# Designing a minibinder against a DinB family protein

The target is a DinB family protein from Cytophagales.

Target sequence: MNTRLLLIIVFCIVGVSAHSQSNFAIEFGPVWQRAKTYTIKMAEAMPEKFYQYKPTKDAKTFEEELTHITNNIGFLQYYVTGVKANFLDGFKKTGKSKSETLSMLNKAFDAITQQIEKLQDKEAKHSVKFFAKNVAMTKKGIYYLIRDHLTHHRAQLVVYLRLKGIKPPRYVGW

Starting binder sequence: MTELERYMGILETMHYLFAAEDPIVGKATKDTMALVRKTAKEGPTDESMALIEALVVKTPFRVMQ

In silico complex, binder last:
């Protein structure tokens, strides 16, 4: 048997048997990691004494907005996984310290990282019901929504930092 | 998983995550979960399933604000 033919056969068998990273994970994984990095740096930049600061009476506090982001991660991921977001269990519902809030954020971000690493392209393209019977979104579409919702609220929190005279961290959320 | 099981999971998740911060969500999800349980016990109909779906669809719009 030819050595080059043997190498081709072995390569094909290994390639078929390997758990290759999906195209979705290749594309979205780095985006999500930068989203985590930027969000954590932004949350770290706010001093503990300002974690319950809000700009108006009817606004959420800085901590409440970060909690809202993570609660929406826990909620939206259910449409993809069908699994309760137990990675958020054990956190206070309101009035979290800075360290509790950072811990919760890290767990929520890491849970999504683990999910996208496992998601195969066939599954990523699978449609799920979302807002209404006639409105469908793909599973990967839900992850893009999670990132969009994060971006929406994170941008508001940059203004909280500025209102307290804190320079926001360098933008890396691309 | 059945459609009723999926709806119950969505409602339980929203209640767990948002009821403390939003009493309207707390009540809406609690009442809808009761309706899901009743529907499961009595058997689904097109009418009961449509009502549950309408409530499940409306509430996510609020919790994402």
């Amino acid at each position: 048997m030819n050595t080059r033919l043997l190498l081709i056969i072995v390569f094909c068998i290994v390639g078929v048997s390997a758990h290759s990273q999906s195209n979705f994970a290749i594309e979205f994984g780095p985006v999500w990691q930068r989203a985590k990095t930027y969000t954590i740096k932004m949350a770290e930049a706010m001093p503990e004494k300002f974690y319950q600061y809000k700009p108006t009476k009817d606004a959420k506090t800085f901590e409440e907005e970060l909690t809202h982001i993570t609660n929406n991660i826990g909620f939206l991921q259910y449409y993809v996984t069908g699994v309760k977001a137990n990675f958020l269990d054990g956190f206070k519902k309101t009035g979290k310290s800075k360290s509790e809030t950072l811990s919760m954020l890290n767990k929520a971000f890491d849970a999504i990282t683990q999910q996208i690493e496992k998601l195969q392209d066939k599954e990523a393209k699978h449609s799920v019901k979302f807002f209404a019977k006639n409105v469908a979104m793909t599973k990967k579409g839900i992850y893009y929504l999670i990132r969009d919702h994060l971006t929406h609220h994170r941008a508001q929190l940059v203004v909280y930092l500025r209102l307290k005279g804190i320079k926001p961290p360098r933008y890396v959320g691309w | 998983m059945t459609e009723l099981e999926r709806y119950m999971g969505i409602l339980e998740t929203m209640h767990y995550l948002f009821a403390a911060e939003d009493p309207i969500v707390g009540k809406a999800t609690k009442d809808t979960m009761a309706l899901v349980r009743k529907t499961a016990k009595e058997g689904p109909t097109d009418e009961s399933m449509a009502l549950i779906e309408a409530l499940v669809v409306k509430t996510p719009f609020r919790v994402m604000q």

All structures and binding effects described here are predictions, not measurements.

## Helices 1 and 3 against the target

The first candidate, I10L/A20G/E53A, is predicted to bind worse than the starting design, which remains the current lead. Binder L10 rests against target Y78 and Y79 as isoleucine does, but G20 loses alanine's contact with target K93, and A53 loses glutamate's with target K133. Those losses may account for the decline, as may glycine's tendency to loosen a helix.

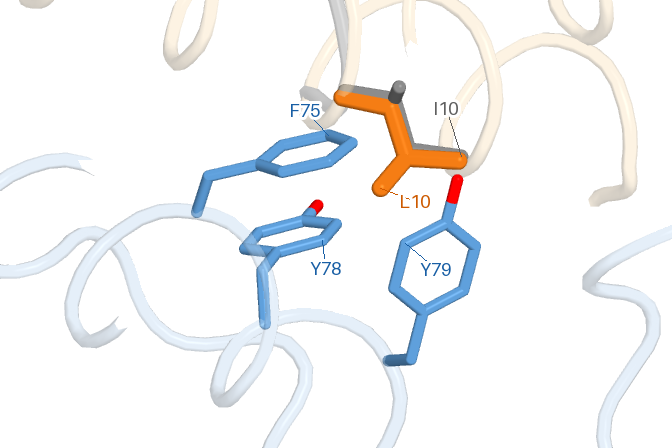
I10L beside target F75, Y78 and Y79, with the old side chain gray, the new one orange and target residues blue. Only one of the repeated predictions is pictured each time, with dashes for its possible hydrogen bonds; the description keeps to bonds found in a majority of the models.

M1K/L17M/M64K is expected to reduce affinity sharply. In the current lead, M1 has no lasting target contact, L17 lies against target N71, G74 and F75, and M64 sits among target L76, F131, L145 and H149. The candidate cannot be placed reliably, so its contacts are unknown, although a charged lysine seems ill suited to the largely hydrophobic site of M64.

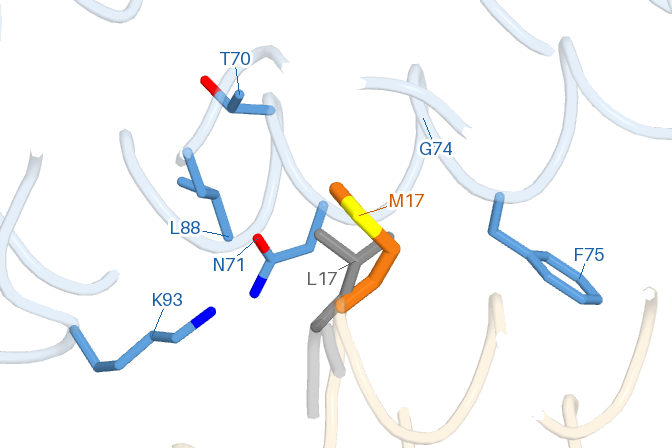
L17M with target N71, G74, F75 and L88.

With R6N/M14I/E53V, predicted binding is worse. Binder I14 preserves methionine's contact with target F75, but N6 gives up arginine's packing against target K129 and only grazes target Y78, while V53 loses target K133. The salt bridge from binder E3 to K129 also disappears, as does the contact of binder T13 with F75, suggesting that the cost spreads beyond the replaced residues.

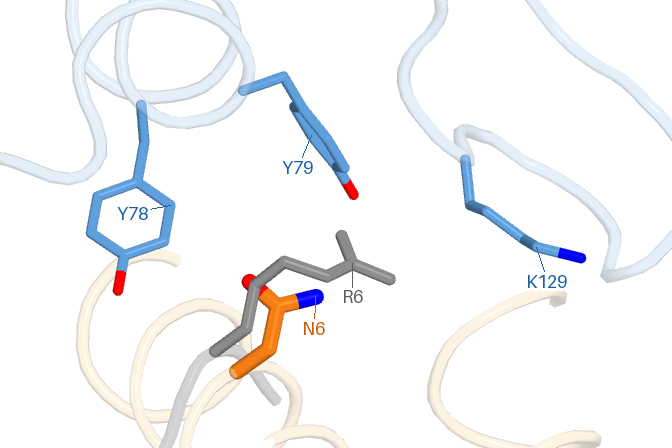
R6N near target Y78, Y79 and K129.

E5D leaves expected affinity essentially unchanged and is not adopted. Neither acid makes a lasting target contact from this position in helix 1, which probably explains the indifference.

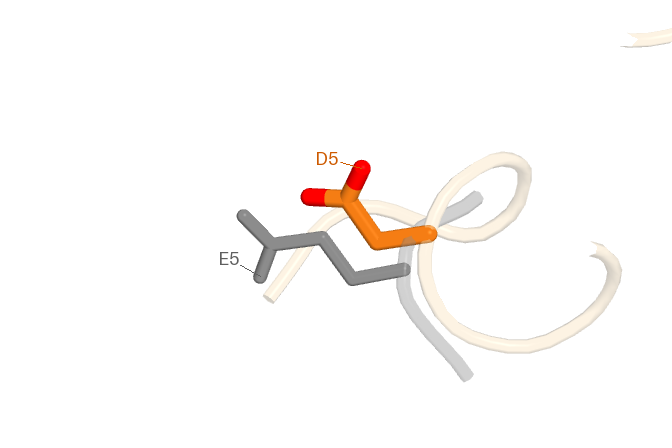
E5D, with no target residue near enough to draw.

T13A/V57K/P60F is predicted to bind better and becomes the current lead. In helix 3, binder F60 keeps proline's contacts with target F75 and F131 and adds target F130. Binder A13 touches target Y78 as well as F75, whereas K57 retains target F131 but loses A132. Elsewhere, binder R6 gains a hydrogen bond to the F130 backbone, F18 reaches target H68, and I10 shifts from Y78 to F75. An aromatic ring nestled among the target's phenylalanines is a plausible source of the gain, but the three replacements share the credit.

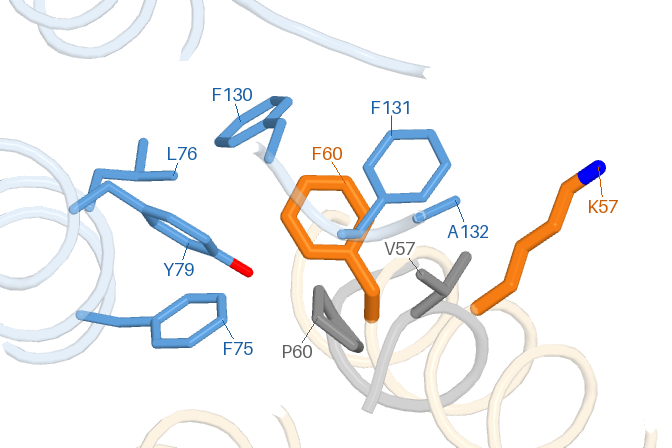
P60F and V57K with target F75, F130, F131 and A132.

## The end of helix 1 and the binder's C terminus

A large drop in affinity is expected for Y7R/L17F/E21I. In the current lead, Y7 only brushes the target loop from F131 to K133, but E21 forms a salt bridge with target K60 and hydrogen bonds with target H68 and N71. Isoleucine's side chain can supply neither interaction. That explanation is tentative, because the candidate has no dependable bound structure.

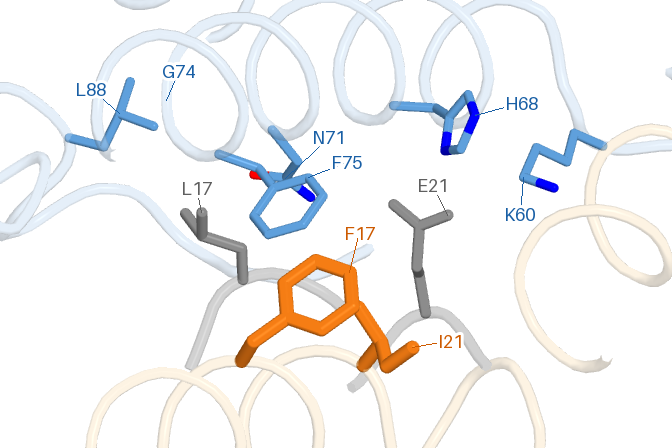
L17F and E21I laid onto the current lead's pose, near target K60, H68, N71 and F75.

L17F/F60M/Q65N is predicted to bind worse. Binder F17 keeps leucine's contacts and extends to target A85 and L88, while M60 keeps the phenylalanine cluster and adds target Y79. The backbone hydrogen bond at binder position 65 moves from target H153 to H68. However, binder R6 loses its bond to target F130, and M64 no longer packs against target H149. Touching additional residues evidently need not mean a better fit.

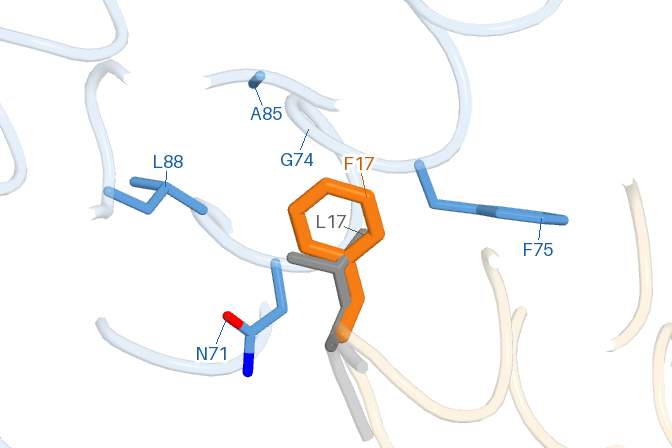
L17F among target N71, G74, F75, A85 and L88.

L17F/M64Q/Q65V is expected to reduce affinity. Here binder F17 trades packing against target N71 for K84 and L88, and V65 retains the backbone bond to target H153. Binder Q64 gains a hydrogen bond to target N72 but abandons methionine's contacts with target L76 and L145. A polar amide may be a poor partner for these leucines, though F17 could also contribute.

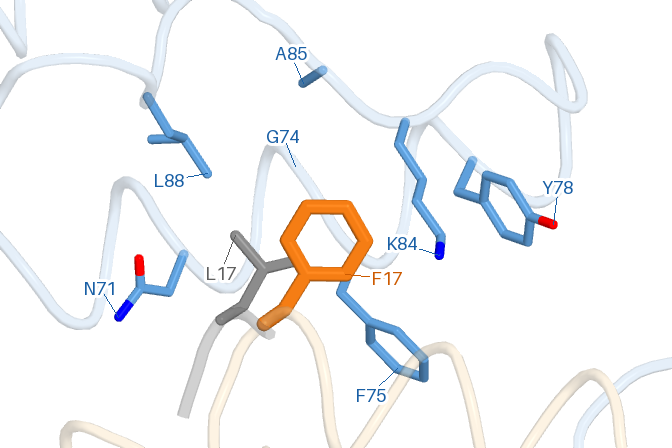
L17F with target G74, F75, K84 and L88.

For A54S, predicted binding is about the same, and the current lead stands. Neither side chain engages the target. A salt bridge appears between binder E12 and target K84, without evident benefit.

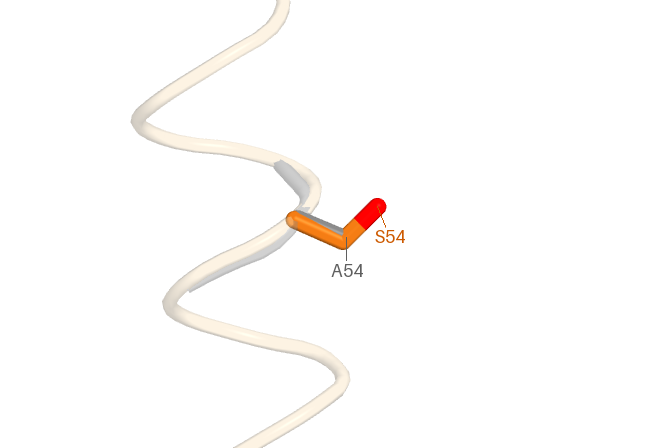
A54S, with no target residue within drawing range.

R6M/M64Y/Q65T is predicted to bind far worse. Binder M6 still lies against target K129 but lacks arginine's hydrogen bond to the target F130 backbone, and T65 loses the bond to target H153. Binder Y64 keeps methionine's partners, yet A13 separates from target F75 and Y78, and F18 from target H68. One reading is that the rigid ring at position 64 displaces helix 1, compounding the lost hydrogen bonds.

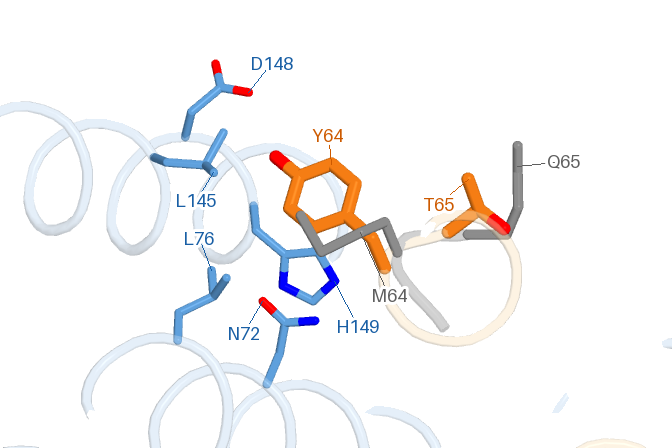
M64Y and Q65T near target N72, L76, L145 and H149.

## The aromatic patch and its surroundings

E21K/F60W/F61H is expected to reduce affinity greatly. Reversing the charge at binder position 21 exchanges the links to target K60, H68 and N71 for salt bridges with target E63 and E64. Binder W60 keeps the aromatic contacts and adds a hydrogen bond to target Y79, H61 still meets target F131, and V63 loses its backbone bond to H68. The new polar contacts apparently fail to compensate, but no single replacement can be blamed.

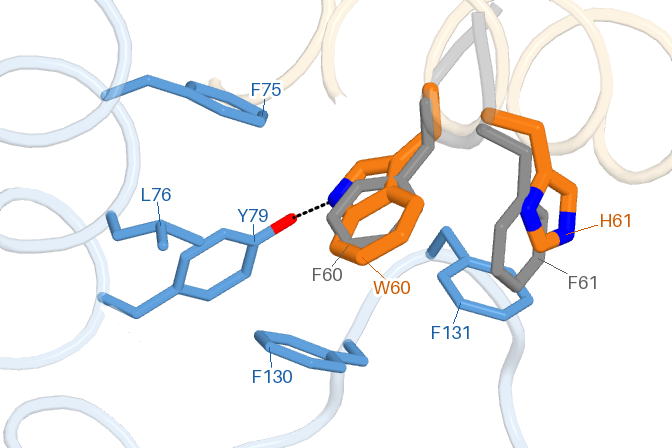
F60W and F61H beside target F75, Y79, F130 and F131.

T32I makes no appreciable difference to predicted affinity and is set aside. This helix 2 position has no sustained target contact with either side chain.

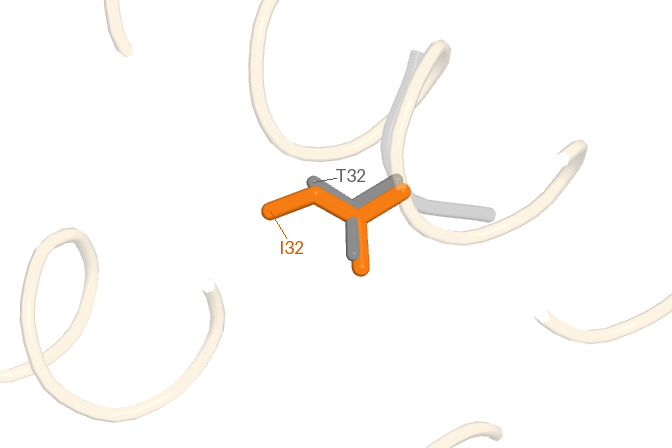
T32I, with no target residue close enough to show.

A13M/M64L/Q65A is predicted to bind about as well as the current lead, which is retained. Binder M13 keeps target Y78 and swaps F75 for K84. Binder L64 leaves target L76 and L145 for F75 while holding H149, and the backbone bond of A65 switches from target H153 to H68. Binder F60 also gains target L76 and Y79. These exchanges may balance, suggesting some tolerance for nonaromatic hydrophobic residues at positions 13 and 64.

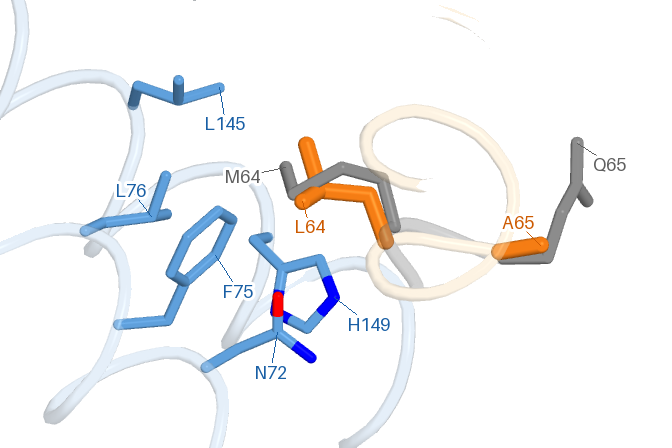
M64L and Q65A with target F75, L76, L145 and H149.

Much worse binding is predicted for I10L/A13F/V63P. In the current lead, all three positions touch target F75, and the V63 backbone forms hydrogen bonds with target H68 and N72. Proline could distort that backbone, and a phenylalanine at position 13 could crowd target F75 and Y78. No trustworthy placement of the candidate is available to check either idea.

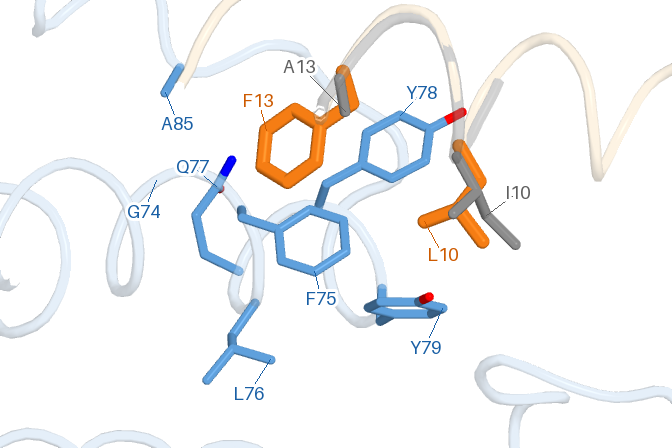
I10L and A13F laid onto the current lead's pose, near target F75, Y78 and Y79.

Y16S is expected to enhance affinity, and this candidate becomes the current lead. Binder Y16 forms a hydrogen bond with target D89, whereas S16 merely skims target K93. The gain belongs to this replacement alone, but the contacts do not explain it.

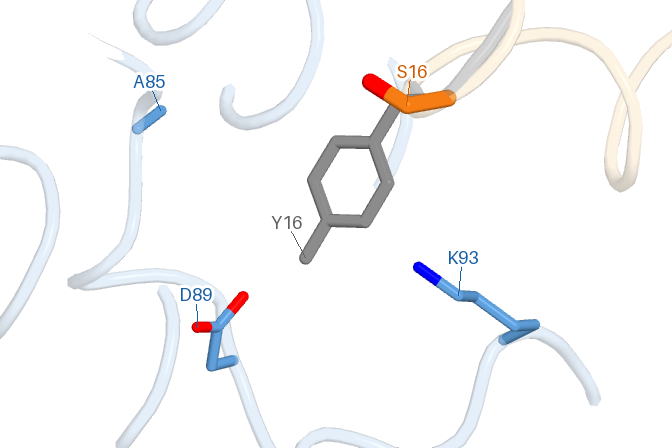
Y16S near target A85, D89 and K93.

Against the new lead, A13L/F18V/F61D is predicted to bind far worse. Binder L13 keeps alanine's partners and adds target K84. In contrast, V18 loses the ring's contacts with target H68, N71, N72 and F75, and D61 loses target F131. Binder V63 also lets go of H68, N72 and F75. Removing the two rings probably strips away central packing and loosens the neighboring backbone bonds.

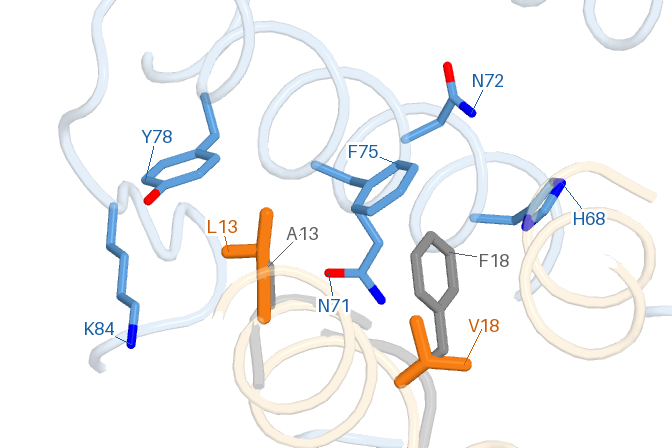
A13L and F18V with target H68, N71, N72, F75 and Y78.

F61A is expected to reduce affinity and is not kept. Alanine loses the ring's contact with target F131, and a new contact between binder K57 and target A132 does not make up for it. Because the replacement stands alone, it supports a role for F61 itself, most likely through aromatic packing.

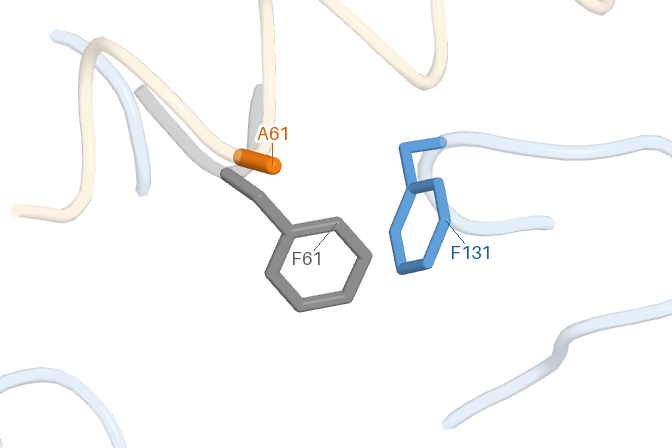
F61A beside target F131.

## The whole interface

The best design carries T13A/Y16S/V57K/P60F and is predicted to bind far better than the starting design.

Final binder sequence: MTELERYMGILEAMHSLFAAEDPIVGKATKDTMALVRKTAKEGPTDESMALIEALVKKTFFRVMQ

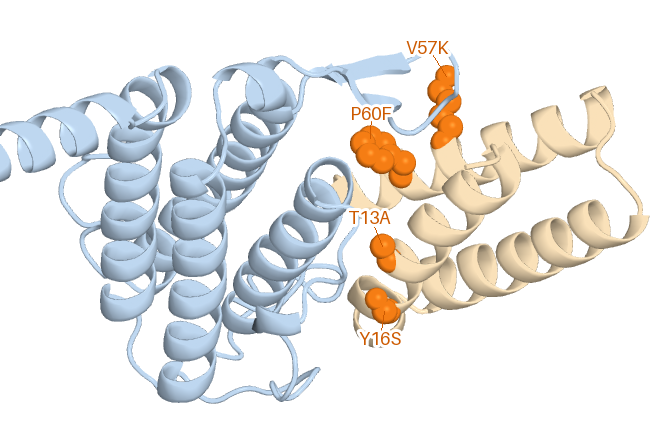
The final complex, with the target pale blue, the binder pale orange and side chains that differ from the start as orange spheres.

The predictions favor a hydrophobic binder surface around target F75 and F131. Helix 1 supplies I10, A13, M14, L17 and F18, and helix 3 supplies F60, F61 and V63. Phenylalanine is favored at binder positions 18, 60 and 61, although only position 61 is tested alone. Position 64 suits methionine, or apparently leucine, near target H149, and position 16 does better with serine than with tyrosine.

Around this core, the favored polar contacts join binder E21 to target K60, H68 and N71, binder E3 to target K129, and binder R6 to the target F130 backbone. Backbone hydrogen bonds from binder positions 63 to 65 hold the C terminus against target H68, N72, H149 and H153.

The predictions argue most directly against trimming binder F61 to alanine. With less certainty, since these replacements come in groups, they also disfavor shrinking F18, removing the charge of R6 or E21, exchanging L17 for phenylalanine or methionine, placing proline at position 63, and putting a charged, polar or bulky aromatic side chain at position 64.